# An antibody Fv against the Fe-S cluster protector protein of Chloroflexota bacterium

Target sequence: MTETHDVACSRCGRTAAGIAEPPVAGDVGQLVYDHVCRECWSEWFEQSVNVINHHGLNPALREHRLQLYEIMKEFLNIPGRTPSQ

Starting Fv, numbered sequentially along each chain: VH: EVQLVESGGGLVQPGGSLRLSCVASGLSLSTYPVSWVRQAPGKGLEWVSAIFLSRRRTYYSDSVKGRFTISRDSSMNTLYLQMDSLRVEDTAVYFCARDDDEGIYLFDYLVITFFYWGQGTLVTVSS VL: QSVVTQPPSVSAAPGQKVTISCSGGSFSDGSVDVSWYQQLPGTAPKLLIYDNKKRASGIPDRFSGSKSGTSATLDITGLQTGDEADYYCGTSDILRNRHVFGGGTKLTVL

Predicted structure:
Amino acid sequence: MTETHDVACSRCGRTAAGIAEPPVAGDVGQLVYDHVCRECWSEWFEQSVNVINHHGLNPALREHRLQLYEIMKEFLNIPGRTPSQ
Amino acid sequence: EVQLVESGGGLVQPGGSLRLSCVASGLSLSTYPVSWVRQAPGKGLEWVSAIFLSRRRTYYSDSVKGRFTISRDSSMNTLYLQMDSLRVEDTAVYFCARDDDEGIYLFDYLVITFFYWGQGTLVTVSS
Amino acid sequence: QSVVTQPPSVSAAPGQKVTISCSGGSFSDGSVDVSWYQQLPGTAPKLLIYDNKKRASGIPDRFSGSKSGTSATLDITGLQTGDEADYYCGTSDILRNRHVFGGGTKLTVL
Repeated sequence: MTETHDVACSRCGRTAAGIAEPPVAGDVGQLVYDHVCRECWSEWFEQSVNVINHHGLNPALREHRLQLYEIMKEFLNIPGRTPSQ
Repeated sequence: EVQLVESGGGLVQPGGSLRLSCVASGLSLSTYPVSWVRQAPGKGLEWVSAIFLSRRRTYYSDSVKGRFTISRDSSMNTLYLQMDSLRVEDTAVYFCARDDDEGIYLFDYLVITFFYWGQGTLVTVSS
Repeated sequence: QSVVTQPPSVSAAPGQKVTISCSGGSFSDGSVDVSWYQQLPGTAPKLLIYDNKKRASGIPDRFSGSKSGTSATLDITGLQTGDEADYYCGTSDILRNRHVFGGGTKLTVL
């Protein structure tokens, strides 16, 4: 059974429903799950396609995914950089 | 201290079933992709199966698809491999391995690297 | 079908350098990352190199990796008797949604 939760959204500032599960693994995924509402996540989802195309990123390459996630943290106003564990 | 400990290996007849477990301590099996990798005696490594954050994102090698089922129990920090319709060629040491990669949300790519390994559990399929 | 090829064996004296190649399979220019694993006799594999050239935690800099076109290499310099092991490369086959290891290379230190 998937738990629902509200977040104090880091991007929009509203208290709203968060996403159903972390979208990626690790600390990055947990930060999004804990701090980003569904609407702001959806905005990033659409924007991330444009970011990938504009920067010529290949999502199969980890270095490019790390670059994408730094841009994501800025877009979603997520604090801090989290080293991979 | 980080450890992955496999168990549940043993001797089984062809056509039989076996369930492997992998219990982690010092790291989570629910926050990163986890895999089963096997090694037949005297042979190389063969990837068997992987499970990603969502239970619906599971992957299997062609050699085991339809016979093996990967699952995990986040509350017990445990990975499972249910092996049915076992064959002699499934004889191997089975390793649990965990990734450290965040992955990607836009595509259902299987992209994995094995950062942590258990010591393995031996499965022998013999008449 | 994706096949990843490694030489079956290499050997060198202590202090020397060896190069282990990994080619074929789903490799392409910049498409997918390669990892390298060391398996000492009777033990589980251990990650040496990920993302083509990054060393895993605790791996000395005499181990290095590179990737070019459809191939990758692992270089081991300053060879020690403790380096005698099997070495595997690994990569993901995103077209077929599976992970593929090379056949392995046995390193003998003479």

All structures and outcomes here are computed predictions, and none has been checked by experiment.

## CDR-H3 and the target's helices

The first variant adds heavy p.Ile104Leu/p.Tyr109Glu to the starting design, which serves as the template, and the modelled interface deteriorates. In the template, Ile104 rests against target Pro59 and Arg65, while Tyr109 covers target Ala60. The variant cannot be placed with confidence, so its contacts are unknown. Either the altered branching at 104 or a charge beside the small, nonpolar alanine could be responsible.

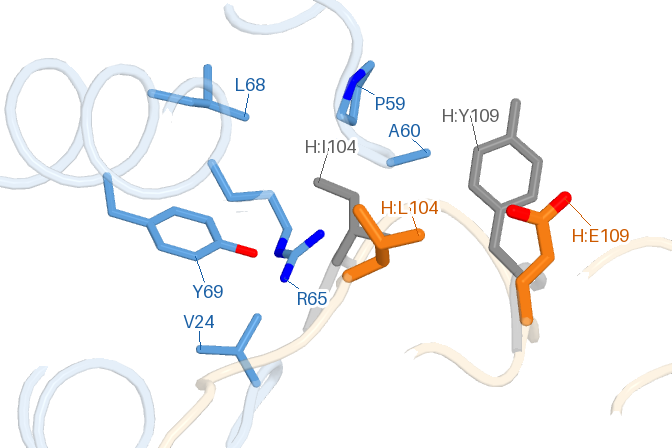
Heavy p.Ile104Leu/p.Tyr109Glu near target Pro59, Ala60 and Arg65, with old side chains gray, new ones orange and target residues blue. Only one of the repeated predictions is pictured each time, with dashes for its possible hydrogen bonds; the discussion ignores those that don't recur across predictions.

With heavy p.Glu102Phe/p.Leu106Gly, predicted affinity falls. Glu102 lies along target Val24, Ala25 and Val28 and forms a backbone-to-backbone hydrogen bond with Ala25. Leu106 meets target Phe45. No reliable pose emerges, but glycine has no side chain to offer Phe45, and a rigid ring at 102 may fit poorly where a flexible acid lay.

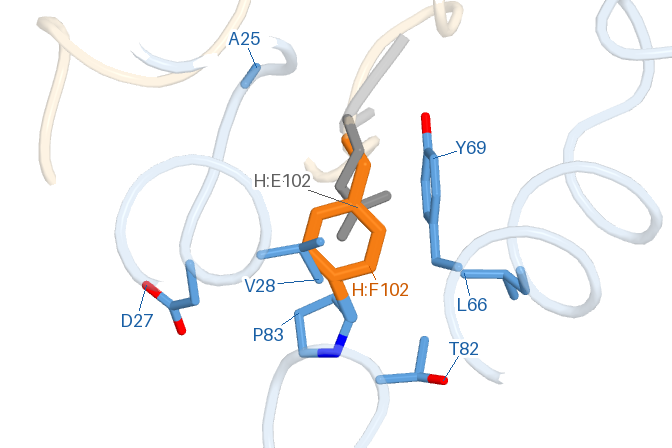
Heavy p.Glu102Phe with target Ala25, Asp27, Val28 and Tyr69.

Combining heavy p.Asp101Val with light p.Tyr50Glu makes the modelled interaction weaker. Heavy Asp101 leans on target Arg62 and forms a salt bridge with Arg65, whereas light Tyr50, a framework residue, only grazes Arg62. The variant's binding mode is uncertain. Valine cannot form a salt bridge, and the added light-chain acid apparently does not make up for it.

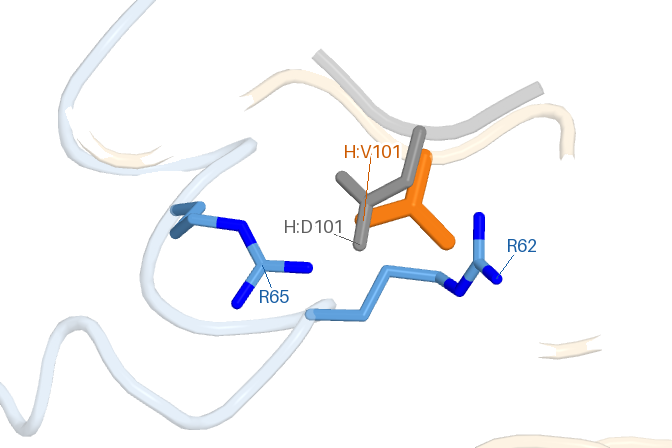
Heavy p.Asp101Val beside target Arg62 and Arg65.

Predicted affinity is lower for heavy p.Tyr105Lys together with light p.Ser31Asp. Heavy Tyr105 sits in a pocket lined by target Pro23, Val24, Trp41, Trp44, Phe45 and Tyr69, with hydrogen bonds to Trp44 and Ser48. Light Ser31 makes a backbone hydrogen bond to target Asn58. Although the new pose is unresolved, lysine is the likelier culprit, since it offers a charge to a largely aromatic pocket.

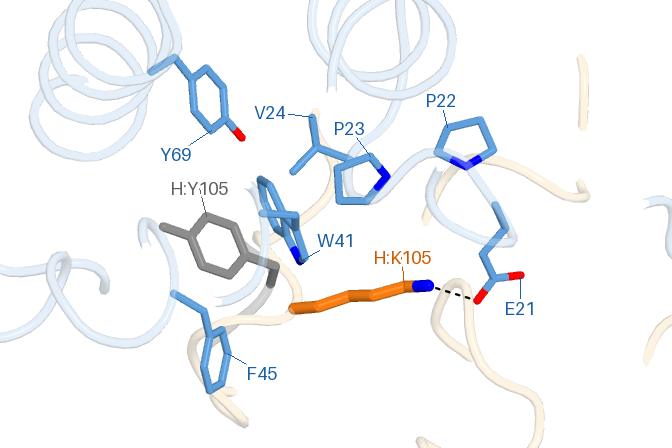
Heavy p.Tyr105Lys among target Pro23, Val24, Trp41, Phe45 and Tyr69.

## Around the rim of the site

Heavy p.Arg98Glu paired with light p.Asp33Asn gives a weaker modelled interaction and no dependable pose. Light Asp33 lies against target Leu61 and hydrogen-bonds to the backbone of Arg62. Asparagine keeps its size but gives up the charge. Heavy Arg98 has no steady contact with the target, so any effect of reversing its charge is probably indirect, perhaps through the shape of CDR-H3.

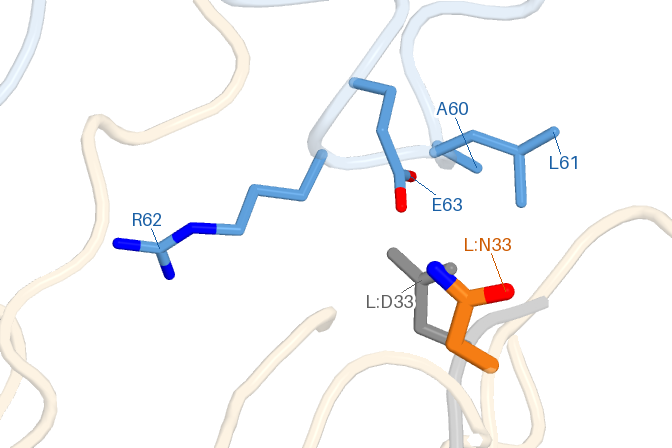
Light p.Asp33Asn next to target Ala60, Leu61, Arg62 and Glu63.

The modelled interface deteriorates with heavy p.Ser54Leu/p.Tyr105Pro. Ser54, in CDR-H2, only brushes target Glu21, while Tyr105 fills the aromatic pocket. Proline lacks the reach and the hydroxyl of tyrosine, and it also constrains the loop backbone. That could explain why the variant finds no clear placement, though the leucine's share is unknown.

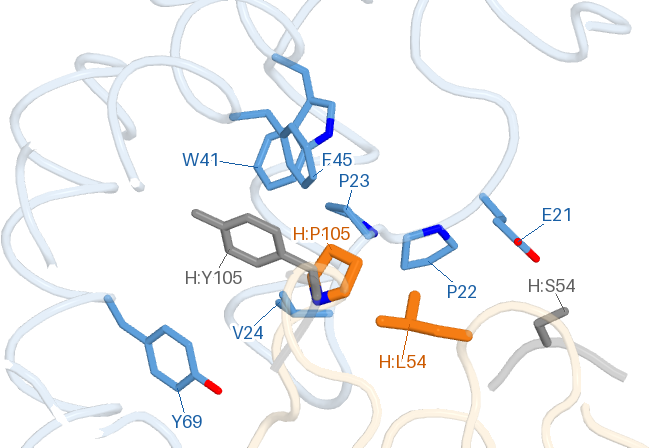
Heavy p.Ser54Leu/p.Tyr105Pro with target Glu21, Pro23, Trp41 and Phe45.

For heavy p.Thr31Leu/p.Val111Asn, predicted affinity is lower and the pose is uncertain. Thr31, in CDR-H1, bonds backbone to backbone with target Gly26, and Val111 makes only glancing contact with target Ala60 and Arg65. Leucine could in principle keep a backbone bond, so these contacts do not readily explain the result.

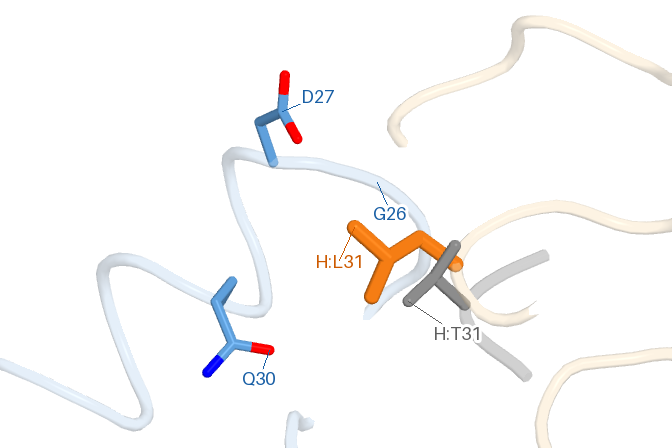
Heavy p.Thr31Leu near target Gly26, Asp27 and Gln30.

Predicted affinity falls sharply when heavy p.Asp101Gln joins light p.Ser31Tyr. Glutamine can hydrogen-bond, but it cannot reproduce the charge pairing of heavy Asp101 with target Arg65. Tyrosine also puts a large ring where the small light Ser31 approaches target Asn58. With no trustworthy pose, lost charge and crowding both remain plausible causes.

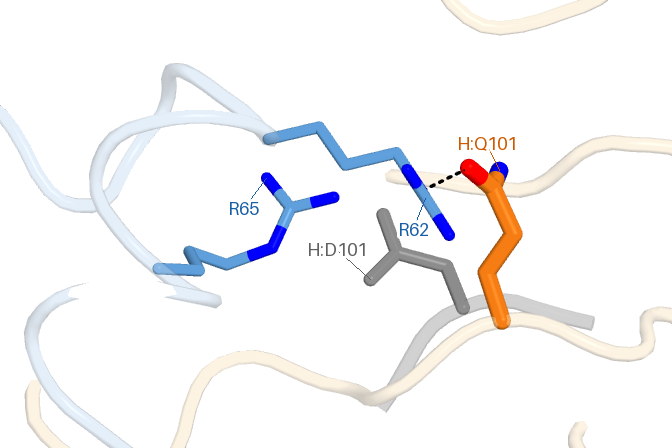
Heavy p.Asp101Gln facing target Arg62 and Arg65.

## The target's Pro22 and Pro59 loops

Heavy p.Glu102Asp/p.Tyr109Arg leaves predicted affinity essentially unchanged, and the template stays. The shorter Asp102 still touches target Ala25 but loses the backbone bond and the contacts with Val24 and Val28. Arg109 finds no steady partner, and heavy Phe107 and Val111 take over against target Ala60. Heavy Tyr105 also loses target Tyr69, and light Asp33 its bond to target Arg62. The new packing may offset these losses, which suggests that Tyr109 is replaceable.

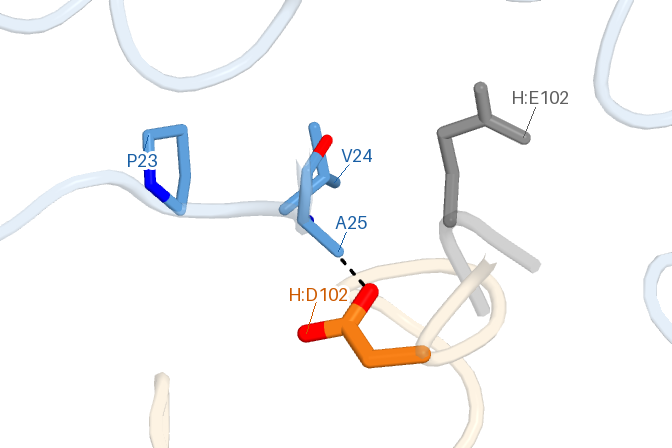
Heavy p.Glu102Asp with target Pro23, Val24 and Ala25, the old binder laid onto the new pose.

With heavy p.Leu53Phe/p.Val111Leu, the modelled interface improves greatly, and this variant becomes the template. Leu53 touches target Pro22, whereas Phe53 spreads across Pro23, Val24 and Ala25. Leu111 settles against target Ala60, which valine only grazes. Heavy Glu102 gives up target Val24 but gains a salt bridge with Arg62, while light Asp51 comes close to the like-charged target Glu63. Fuller nonpolar coverage of both loops and the new bridge probably outweigh that repulsion, but neither change can be credited alone.

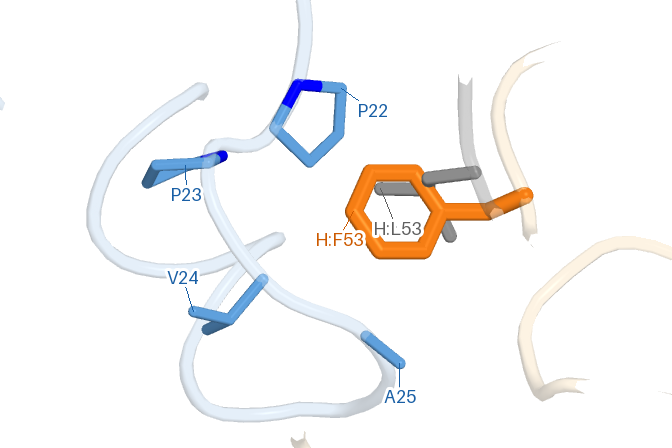
Heavy p.Leu53Phe against target Pro22, Pro23, Val24 and Ala25.

Predicted affinity rises when heavy p.Phe53Ile and light p.Ser31Asp are added, and both are carried into the template. Heavy Ile53 keeps target Val24 and Ala25 and exchanges Pro23 for Pro22, so an aromatic ring seems unnecessary on this nonpolar stretch. Light Asp31 retains the backbone hydrogen bond to target Asn58, and light Lys54 stops packing against target Glu63. The contacts do not show which change provides the gain. The tolerance of light Asp31 here does strengthen the case against heavy Lys105, its partner in an earlier variant.

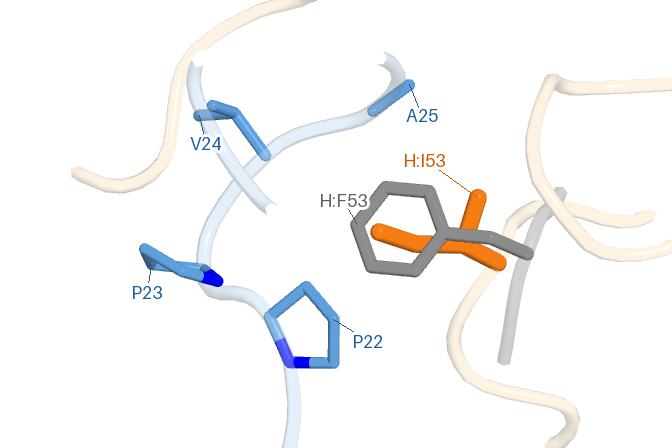
Heavy p.Phe53Ile along target Pro22, Pro23, Val24 and Ala25.

On this template, heavy p.Ser54Leu/p.Leu111Tyr makes the modelled interaction much weaker, with no convincing pose. Ser54 is at the fringe by target Glu21, and Leu111 now only skims target Pro59, Ala60 and Arg65. Tyrosine may be too bulky for that space. However, both variants containing Leu54 do worse, so a larger nonpolar side chain beside the glutamate is also suspect.

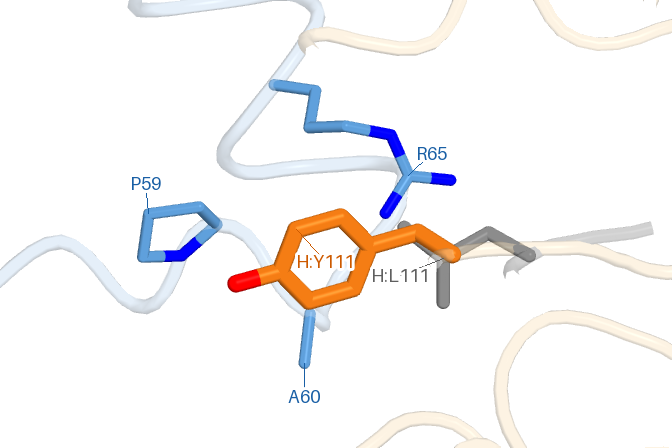
Heavy p.Leu111Tyr near target Pro59, Ala60 and Arg65.

## The CDR-H3 tip and the target's arginines

Heavy p.Glu102Lys/p.Leu106Val has far lower predicted affinity. In the template, Glu102 bonds to the backbone of target Ala25, touches Val28 and pairs with Arg62, while Leu106 meets target Phe45. The variant has no well-defined placement. Lysine would replace attraction to the arginine with repulsion, unlike the aspartate tolerated earlier, and the shorter valine may not reach Phe45.

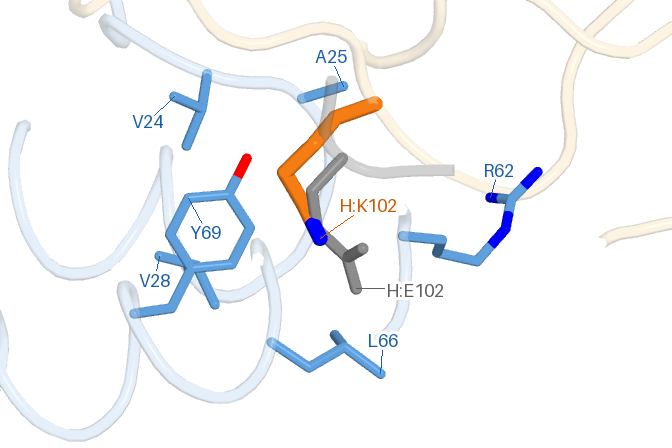
Heavy p.Glu102Lys with target Ala25, Val28 and Arg62.

The modelled interface deteriorates severely with heavy p.Asp101Trp/p.Ile104Lys, and no credible pose is found. Asp101 bridges both target Arg62 and Arg65 in this template, and Ile104 lies against target Pro59 and Arg65. Together the changes remove an acid and add a base beside the arginines, which probably spoils the charge match. The bulk of tryptophan may add to the cost.

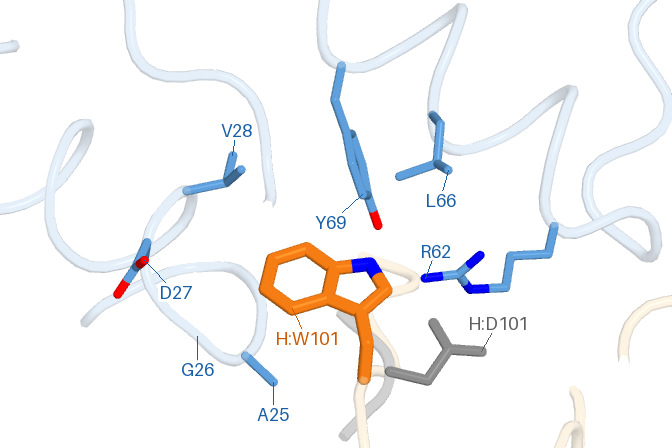
Heavy p.Asp101Trp near target Ala25, Asp27, Val28 and Arg62.

Pairing heavy p.Leu106Phe with light p.Val32Leu lowers predicted affinity. Heavy Phe106 keeps target Phe45 and extends to Ile52 and Pro59, while its neighbor, heavy Phe107, loses Pro59. Heavy Glu102 regains target Val24. Light Leu32 is as peripheral as the valine, skimming target Ala60 as well as Leu61. The larger ring may displace its neighbor, but the contacts give no clear explanation, and touching more of the target is evidently not enough.

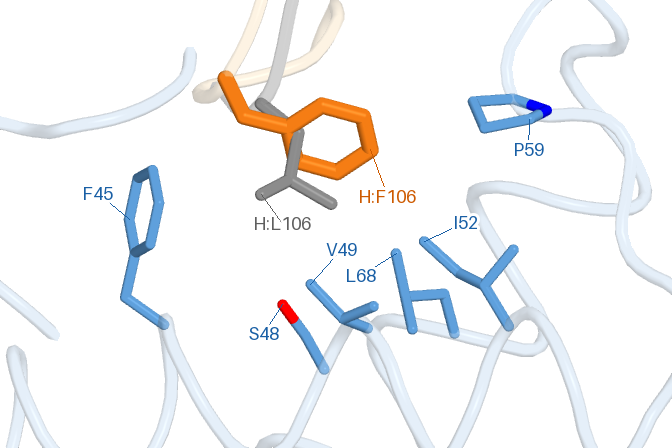
Heavy p.Leu106Phe among target Phe45, Ile52 and Pro59.

Heavy p.Gly103Arg combined with light p.Ile94Tyr yields a far weaker modelled interaction. Heavy Gly103 uses its backbone to hydrogen-bond with target Arg65 and Tyr69, while light Ile94, in CDR-L3, makes only marginal contact with target Ala60. The variant's position is left undetermined. An arginine at 103 would plausibly crowd this close approach and repel Arg65, although the tyrosine may contribute too.

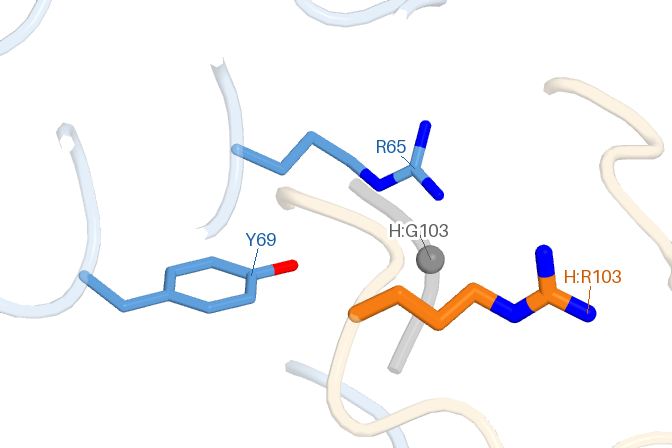
Heavy p.Gly103Arg beside target Arg65 and Tyr69.

With heavy p.Tyr105Lys/p.Leu111Val, predicted affinity falls steeply and the pose is again unreliable. Lysine removes the ring and hydroxyl that Tyr105 places among target Trp41, Trp44, Phe45 and Ser48. Valine restores the starting residue near target Ala60, which is compatible with a well-defined pose in the starting design. Lysine therefore seems the main cause, though reversing the earlier change at 111 may also cost something.

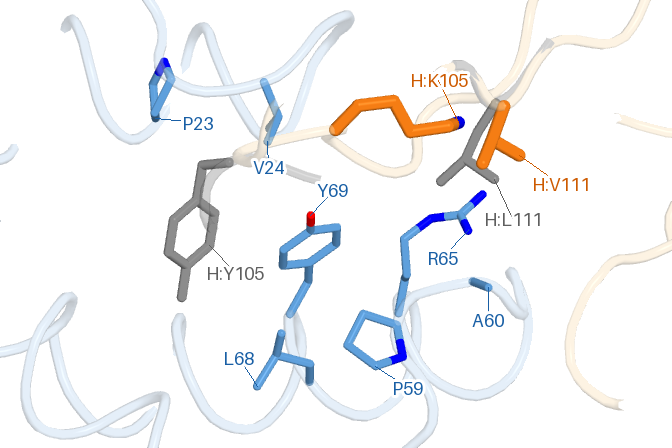
Heavy p.Tyr105Lys/p.Leu111Val with target Pro23, Val24, Ala60 and Tyr69, the variant laid onto the earlier design's pose.

## What the predictions favor

The best design carries heavy p.Leu53Ile/p.Val111Leu and light p.Ser31Asp. Its interface is modelled with confidence, and its predicted affinity is far higher than that of the starting Fv.

Final sequence: VH: EVQLVESGGGLVQPGGSLRLSCVASGLSLSTYPVSWVRQAPGKGLEWVSAIFISRRRTYYSDSVKGRFTISRDSSMNTLYLQMDSLRVEDTAVYFCARDDDEGIYLFDYLLITFFYWGQGTLVTVSS VL: QSVVTQPPSVSAAPGQKVTISCSGGSFSDGDVDVSWYQQLPGTAPKLLIYDNKKRASGIPDRFSGSKSGTSATLDITGLQTGDEADYYCGTSDILRNRHVFGGGTKLTVL

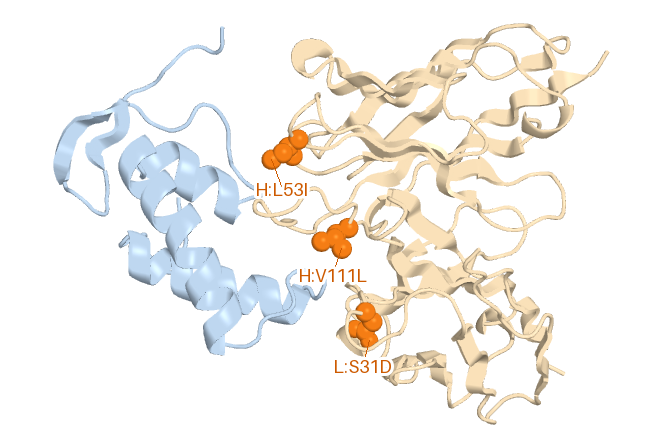
The whole final complex, with the target pale blue, the binder pale orange and side chains that differ from the start as orange spheres.

Every variant contains paired changes, so preferences at single positions are inferences. Heavy CDR-H3 carries the core of the interface. The predictions favor Tyr105 in the target's aromatic pocket, where it can hydrogen-bond to Trp44 and Ser48, and Gly103 for the close backbone approach to target Arg65 and Tyr69. Heavy Ile104 and Phe107 supply nonpolar cover for target Pro59. Heavy Leu106 suits target Phe45, as variants with smaller and larger residues there all fare worse.

Target Arg62 and Arg65 call for acids: aspartate at heavy 101 and glutamate, or possibly aspartate, at heavy 102, supported by light Asp33 and Asp51. Around this core, the models favor isoleucine or phenylalanine at heavy 53 across the target's Pro22 to Ala25 stretch, and leucine at heavy 111 near target Ala60. Small polar residues fit at heavy 54 and light 31, with aspartate in the latter position in the best design.

The predictions argue against removing the acid at heavy 101, placing positive charge anywhere from heavy 102 to 105, or giving up the ring at heavy 105. They also discourage tyrosine at heavy 111 or light 31, where a light touch on the target need not mean there is room for more.